Editing a minibinder against a Streptomyces carboxymuconolactone decarboxylase

This site mixes oily and charged side chains on a mostly helical surface. A binder has to cover exposed leucines and methionines without crowding them or burying a neighbouring charge unpaired. The target is carboxymuconolactone decarboxylase from an unclassified Streptomyces, possibly just one domain of it.

Target sequence: MSARTAAAVALLKESPETLDGFLKLSAIFESTTLDPHSRETVVLTVAERHQCHLCVDMHEAKMAALGPAPDAERLAAVRTFTLRVLASSGAVSDEDLAAFAKAGYTRRNALEVVLGVGTYTLSTFANRLTRAA

Starting binder, 72 residues: QLSPEQIAALVLWMMFEIMKQYPDAGEAKVAFRRRLEELLENGEITEEEFEEYIEAFEELLEDYEEYRERAR

The two are predicted to dock like this:
Amino acid sequence: MSARTAAAVALLKESPETLDGFLKLSAIFESTTLDPHSRETVVLTVAERHQCHLCVDMHEAKMAALGPAPDAERLAAVRTFTLRVLASSGAVSDEDLAAFAKAGYTRRNALEVVLGVGTYTLSTFANRLTRAA
Amino acid sequence: QLSPEQIAALVLWMMFEIMKQYPDAGEAKVAFRRRLEELLENGEITEEEFEEYIEAFEELLEDYEEYRERAR
């Protein structure tokens, strides 16, 4: 086994709680009222923001597998809102909330974006940490 | 072409996504093997690395299953 592969697996085995947390949060996120294209847009945005190029490649493939998006303008709105959440640590402006709502997303969807941001920041940081080790 | 380190990070990310998609350990093992076979066929990993990743994933699944049983 390569030294880096062994180290990465050992870190995940060191904290099964961390792996368990990701699996539970991701299952909850997948069951939210966000549509599949919106959910993948949130995940892709987080991966891009945290500069995880391999995560970006993987989620671009998942997005393509969903087929063409029925409303590209709507997906651009959830991407923008996700970036605002990341940039403000959740303290988005009233204008941000209004723009998100105008695109047809609900207040429930705004919280579900926060859930996706937390879930995929967890996996992104864990992956980067194990590579650094 | 991805470096060996980039391939290892990709494989780790695959482990996360496969465990998410396939809660059943038997199905997870099959799906992971299938994805690794693609990397092997494309020349991205060696046969030795293929076997090592299979073993690593099986150990991770076994340890996680024991954790889940303990946490119930």

The binder meets the target with helix 1 (including positions 4 to 20) and helix 3 (including positions 49 to 67). All structures and changes in binding here come from computation, not measurement. Each round edits the working design, the best so far, and is compared with it.

Round 1. Incorporating L12E+M19R+Y67M is predicted to reduce affinity sharply. No reliable pose emerges. Binder Leu12 normally rests on target Ala8 and Leu12, and binder Met19 on target Leu19 and Leu23. Placing charges against these nonpolar patches is plausibly costly, though the ring of binder Tyr67 is lost too.

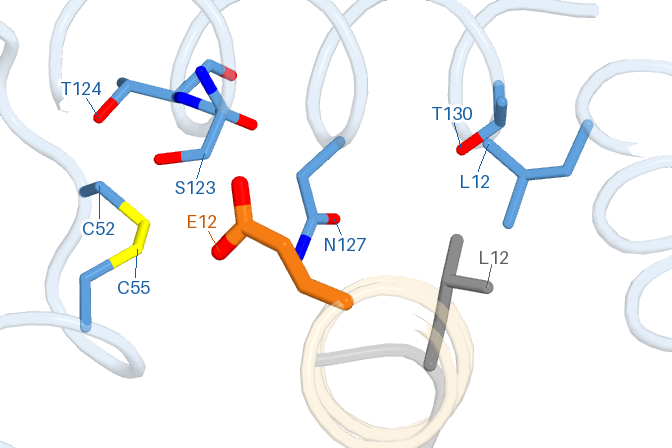
L12E overlaid on the earlier pose near target Leu12, Cys55 and Asn127, with the old side chain gray, the new one orange and target residues blue. Dashes in these pictures mark polar contacts in a single prediction; the text follows the consensus of the predictions, so the two can differ.

Round 2. If W13V+M19Y+Y67K goes ahead, the working design is expected to remain the better binder. The variant cannot be placed with confidence. It alters binder Trp13 beside target Met58 and His59, binder Met19 on the leucines, and binder Tyr67 over target Pro16, Glu17 and Asp20. Their effects cannot be separated.

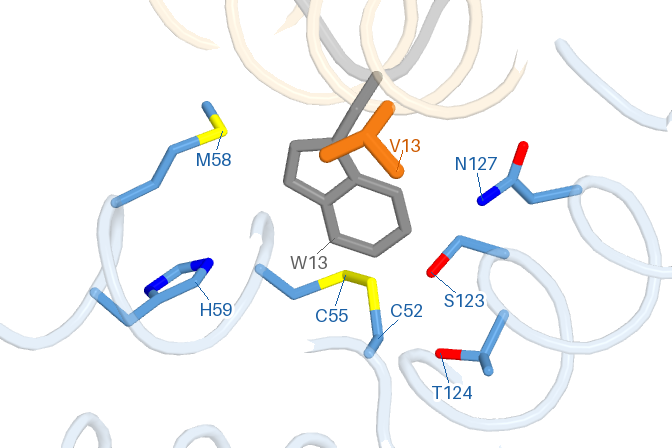
W13V with target Cys55, Met58, His59 and Asn127.

Round 3. Following F16I+E17D, the modelled complex is more stable. Binder Ile16 keeps target Leu12 but lets go of Leu19 and Phe22, and the shorter Asp17 gives up target Met58 and the salt bridge to Lys62. Elsewhere, binder Leu12 reaches target Leu54 and binder Lys20 reaches target Leu23. Smaller side chains may let helix 1 settle better, since the local losses do not explain a gain. Both edits are carried forward.

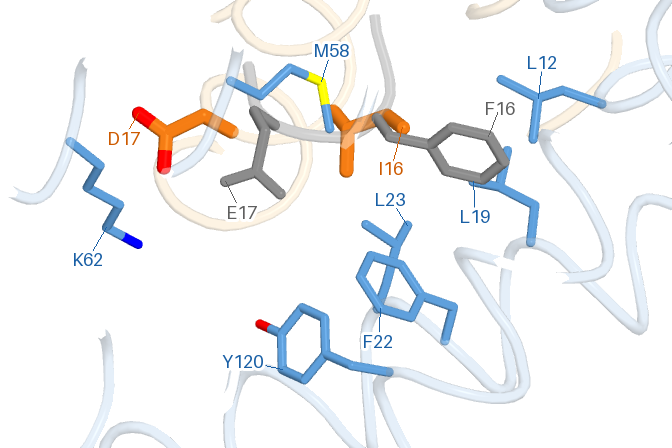
F16I+E17D with target Leu12, Leu19, Phe22, Met58 and Lys62.

Round 4. The predicted outcome of E52K+E59Y+Y67E for target engagement is a large loss. The binding mode becomes uncertain. In the working design, Glu52 hydrogen-bonds to the backbone of target Met1 and Glu59 pairs with target Lys13. Both acids go, while a new one at binder position 67 would face target Glu17 and Asp20, probably with repulsion.

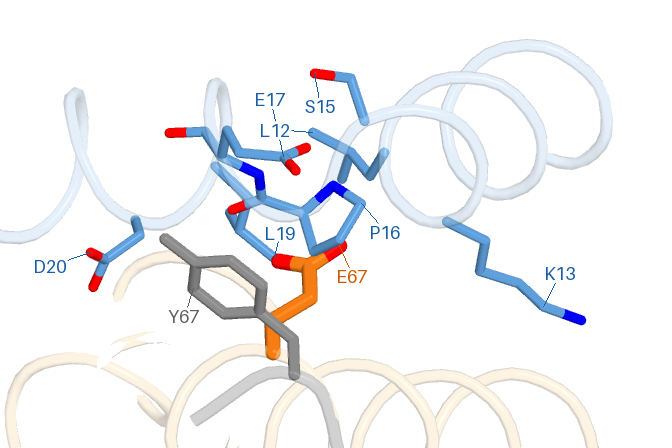
Y67E overlaid on the earlier pose near target Pro16, Glu17 and Asp20.

Round 5. With L60Y, the binder likely ranks far below the working design in predicted binding. Binder Leu60 sits against target Leu12 and Lys13, whereas tyrosine keeps Lys13 and trades Leu12 for Leu19. Binder Met15 also loses target Val9, and binder Ile16 loses target Leu12. The ring seems too bulky here, disturbing the packing of the neighbouring helix.

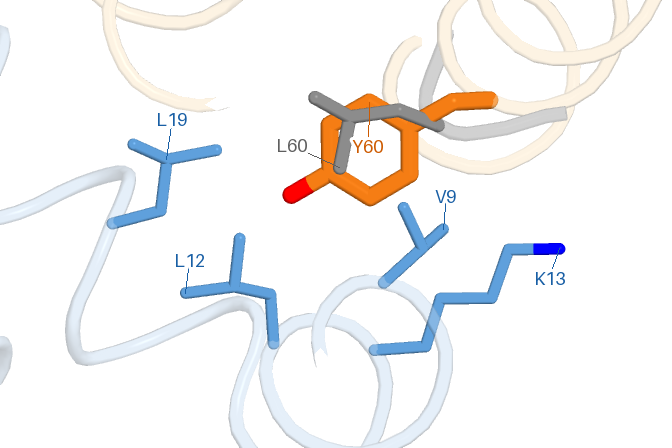
L60Y with target Val9, Leu12, Lys13 and Leu19.

Round 6. Incorporating I16V+K20E+Y67A is expected to weaken binding greatly. There is no dependable pose to inspect. Binder Lys20 forms a salt bridge with target Glu30, so the edit would set acid against acid. Trimming binder Ile16 and Tyr67 may also uncover target Leu12 and Pro16.

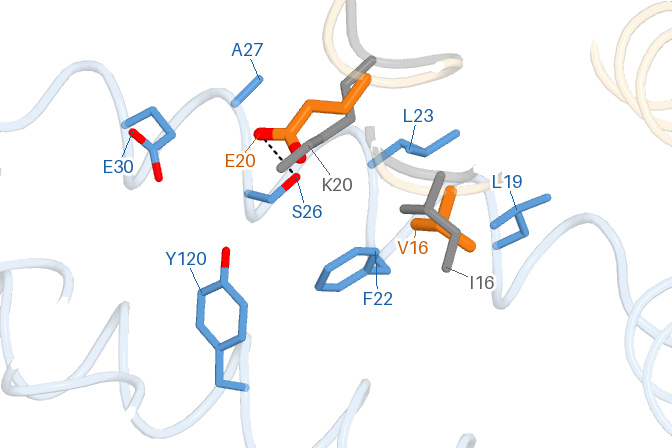
K20E and I16V with target Phe22, Leu23, Ser26 and Glu30.

Round 7. If A8Q+L12V+Y67L goes ahead, the working design stays by far the better predicted binder. Binder Gln8 adds a hydrogen bond to the backbone of target Arg4, Val12 exchanges target Leu54 for Leu12, and Leu67 touches the same residues as the tyrosine. Binder Tyr53 and Tyr64 lose target Met1 and Leu19, respectively. These modest shifts do not explain so large a drop.

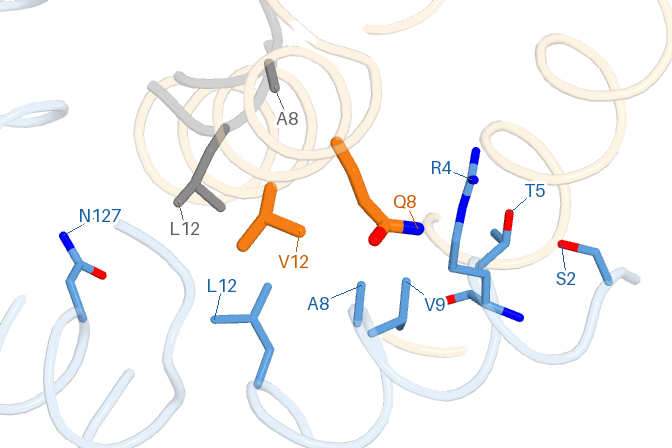
L12V and A8Q with target Arg4, Thr5, Ala8 and Leu12.

Round 8. Following A9Q+K20Y, the computed complex is much less stable. Binder Ala9 fits against target Asp57 and Met58, but glutamine only grazes the surface. Binder Tyr20 lies on target Ser26, Ala27 and Glu30 without a charge to offer the glutamate. Crowding at position 9 or the missing salt bridge could each contribute.

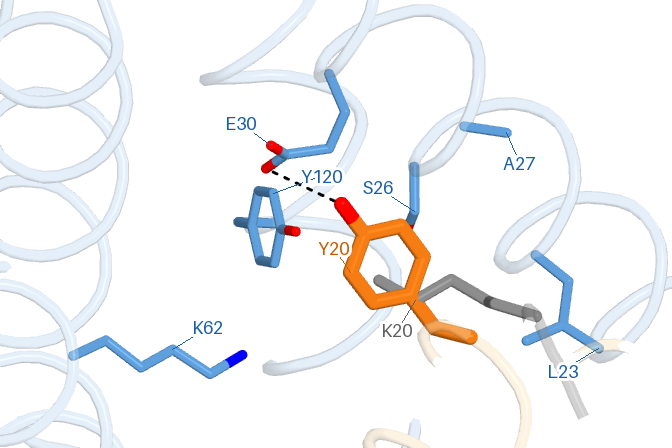
K20Y with target Leu23, Ser26, Ala27 and Glu30.

Round 9. The predicted outcome of W13G for target engagement is an improvement. Binder Trp13 leans on target Met58 and Lys62, while glycine merely brushes Met58. Binder Asp17 now pairs with Lys62, although other contacts lapse, including binder Asp63 with target Lys13. That new pair also appears in the weaker variants of rounds 5 and 7, so it is an incomplete explanation. The indole may simply fit poorly, enough to outweigh glycine's usual cost in a helix. The edit is kept.

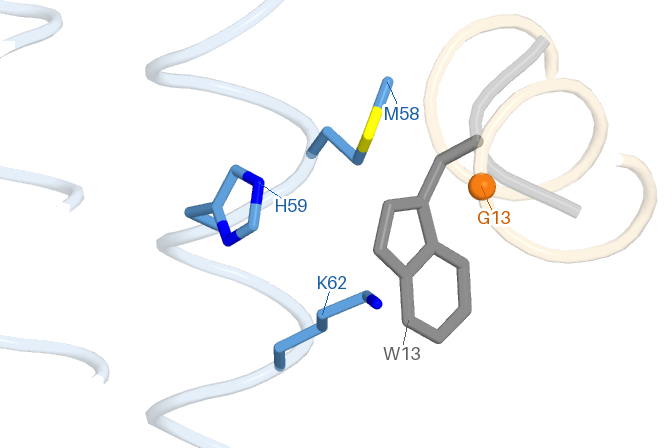
W13G with target Met58, His59 and Lys62.

Round 10. With P4D+Y53F, the binder likely ranks alongside the working design in predicted binding. Neither residue at binder position 4 holds a lasting contact. Binder Phe53 keeps target Met1 and adds Thr5, suggesting that the tyrosine hydroxyl is dispensable here. Neither edit is kept.

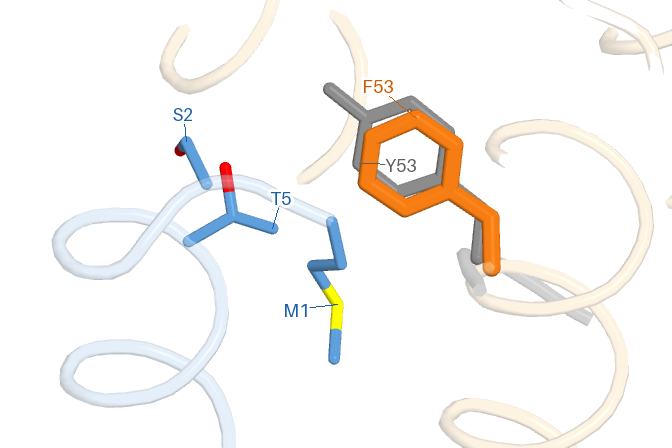
Y53F with target Met1, Ser2 and Thr5.

Round 11. Incorporating P4D alone is predicted to leave affinity about the same. The aspartate, near the start of helix 1, again finds no target partner. This implies that Y53F is also roughly neutral. The working design retains Pro4.

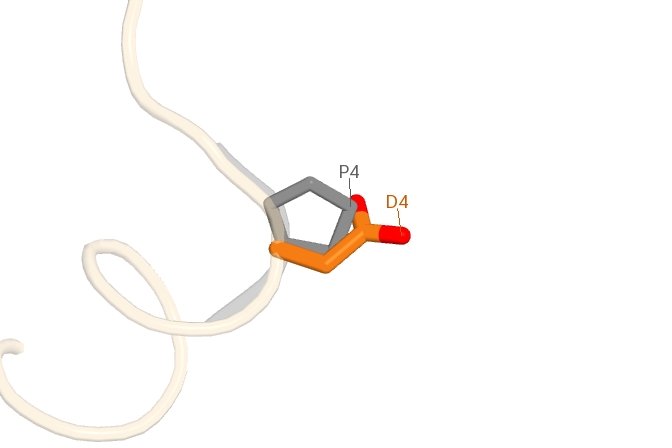
P4D, with no target residue near enough to be drawn.

Round 12. If A8H+E52M+Y64K goes ahead, the working design is expected to bind far better than the variant. The binder takes a different pose, with His8 on target Arg4 and Thr5, and Met52 on target Met1 and Thr5 without the former hydrogen bond. Binder Tyr64 covers target Leu19 and Leu23 and hydrogen-bonds to Asp20, but lysine only skims other residues. Losing that aromatic anchor is one plausible cause.

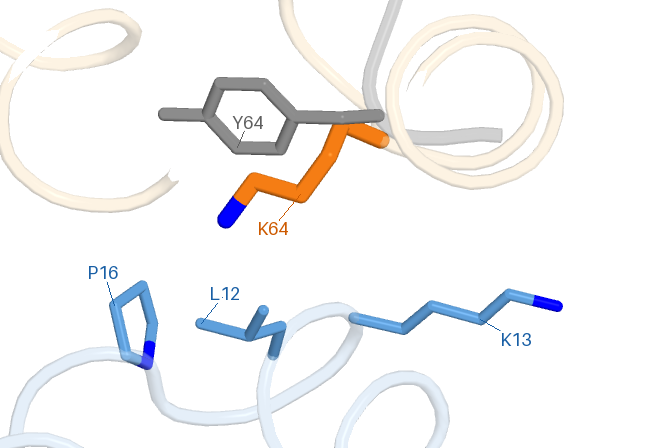
Y64K near target Leu12, Lys13 and Pro16, with the old binder overlaid on the new pose.

Round 13. Following D17I+Y53H+Y67F, the modelled complex is far less stable. Binder Ile17 touches target Met58 but cannot pair with Lys62, and His53 touches target Met1 and Thr5. Binder Phe67 preserves the ring packing without the hydrogen bond to target Asp20. The pose shifts, and binder Ala9 leaves target Asp57 and Met58. The lost polar links may help hold the helices in register.

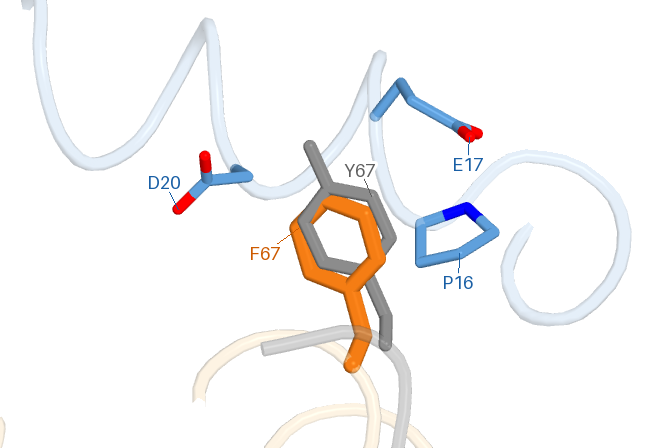
Y67F with target Pro16, Glu17 and Asp20.

Round 14. The computed outcome of E5W+A8N+Y64H for target engagement is a heavy loss. The binder sits differently, with Trp5 on target Arg4, Ala61, Lys62 and Ala65 in place of the salt bridge to Arg4. Binder Asn8 hydrogen-bonds to target Arg4 and Thr5, while His64 loses the tyrosine's hold on target Leu19, Asp20 and Leu23. The new contacts apparently cannot replace the old arrangement.

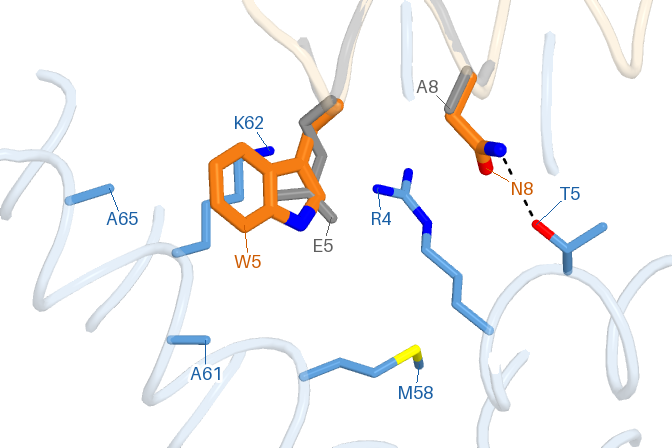
E5W and A8N near target Arg4, Thr5 and Lys62, with the old binder overlaid on the new pose.

Round 15. With E59W, the binder likely ranks far below the working design in predicted binding. The salt bridge from binder Glu59 to target Lys13 gives way to tryptophan packing on target Met1, Ala6, Val9, Ala10 and Lys13, in a different pose. The large ring may win its contacts by displacing the rest of the interface.

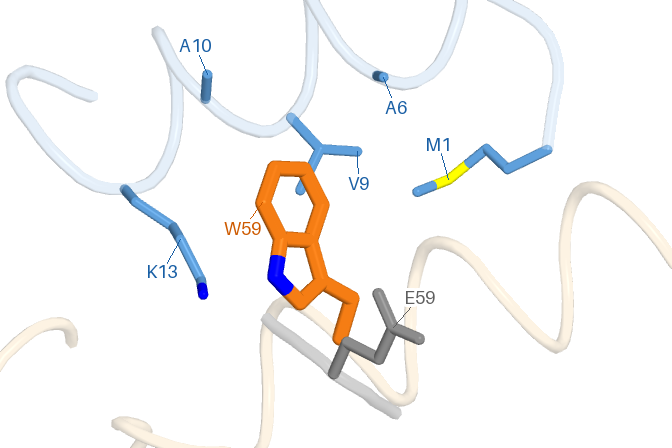
E59W near target Met1, Val9 and Lys13, with the old binder overlaid on the new pose.

Round 16. Incorporating E5S+L12I+E59M is predicted to boost affinity. Binder Ser5 and Met59 give up the salt bridges to target Arg4 and Lys13, so neither pairing is essential. Binder Ile12 keeps target Met58 and exchanges Leu54 for Thr5 and Ala8, while binder Glu52, Tyr53 and Ala56 add packing at the target's N-terminus. Better packing may outweigh exposed ion pairs, which often contribute little in water. All three edits go forward.

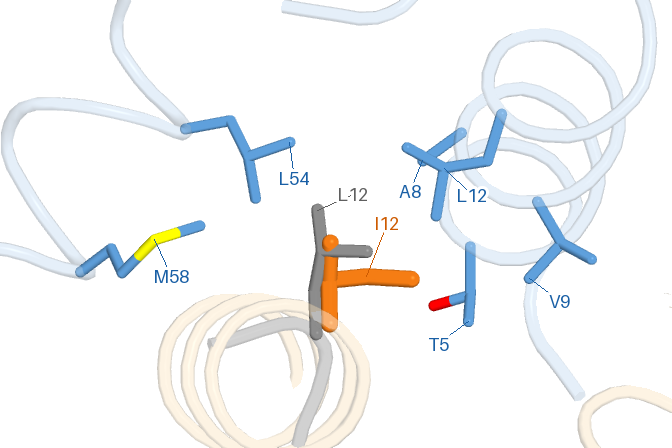
L12I with target Thr5, Ala8, Leu54 and Met58.

Round 17. If A9V+K20E+L60A goes ahead, the working design remains much the stronger predicted binder. The variant has no trustworthy pose. Binder Glu20 would again face target Glu30, Val9 may crowd target Asp57 and Met58, and Ala60 may be too short to cover target Leu12.

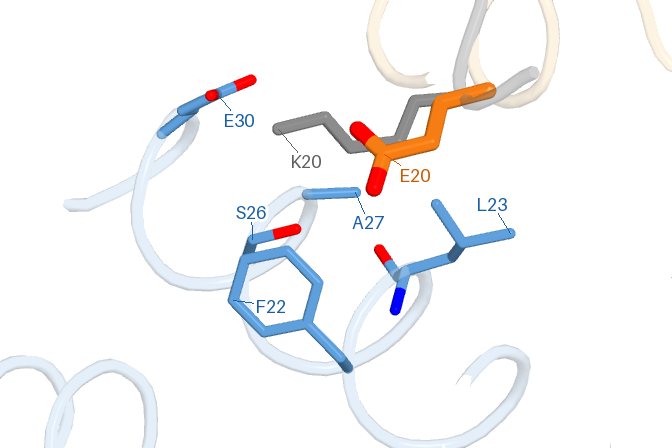
K20E overlaid on the earlier pose near target Leu23, Ser26 and Glu30.

Round 18. Following S5Q+I12Q+L60V, the modelled complex is more stable. Binder Gln12 packs among target Ala8, Leu12, Leu54 and Met58, and hydrogen-bonds to Asn127 and the backbone of Ala7 and Ala8. A neutral amide plausibly suits this oily spot because it finds polar partners there. Binder Val60 keeps target Leu12 and trades Lys13 for Val9, while Gln5 only brushes target His53 and Asp57. The edits are kept together, with no one of them isolated as the cause.

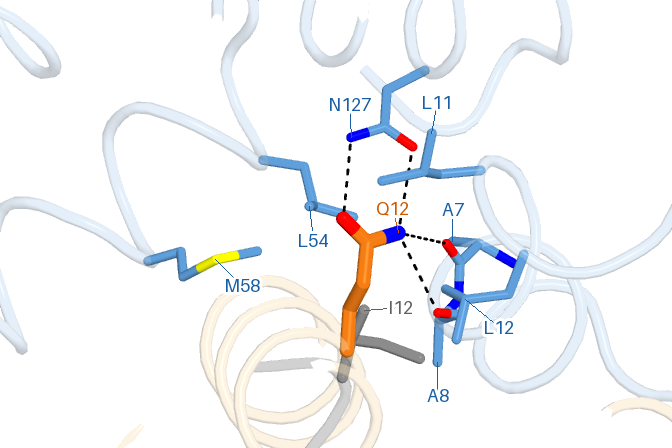
I12Q with target Ala7, Ala8, Leu54, Met58 and Asn127.

The round 18 design is the best overall, with a confidently modelled interface and far better predicted binding than the start. It carries E5Q+L12Q+W13G+F16I+E17D+E59M+L60V.

Final binder: QLSPQQIAALVQGMMIDIMKQYPDAGEAKVAFRRRLEELLENGEITEEEFEEYIEAFEMVLEDYEEYRERAR

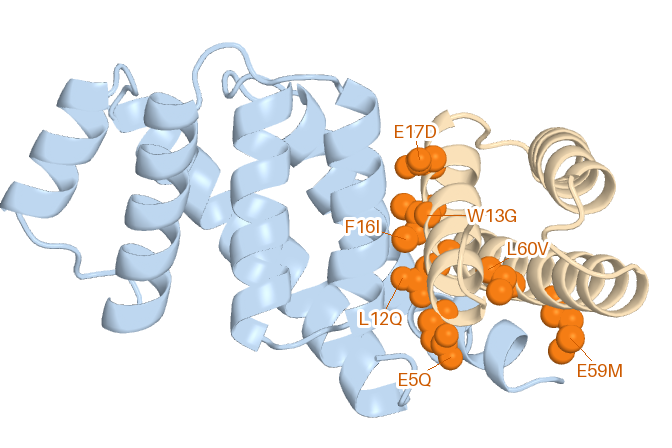
The final complex, with the target pale blue, the binder pale orange and side chains that differ from the start as orange spheres.

The predictions favor compact packing secured by well-placed polar groups. On binder helix 1, that means small residues at 9 and 13 beside target Met58, a hydrogen-bonding glutamine at 12, and aliphatic side chains at 15, 16 and 19 over target Val9, Leu12, Leu19, Phe22 and Leu23. Binder Asp17 and Lys20 supply opposite charges for target Lys62 and Glu30.

On helix 3, the predictions favor keeping Glu49, Glu52 and a ring at 53 against the target's N-terminal residues, a modest aliphatic residue at 60, and tyrosines at 64 and 67 that both pack and hydrogen-bond to target Asp20. They argue against tryptophan at binder positions 13 and 59 and tyrosine at 60, each tested by a single edit. Less certainly, because the evidence comes from combined edits, they disfavor enlarging binder Ala8 or Ala9, charges at 12 and 19, an acid at 20, and replacing Tyr64 or Tyr67.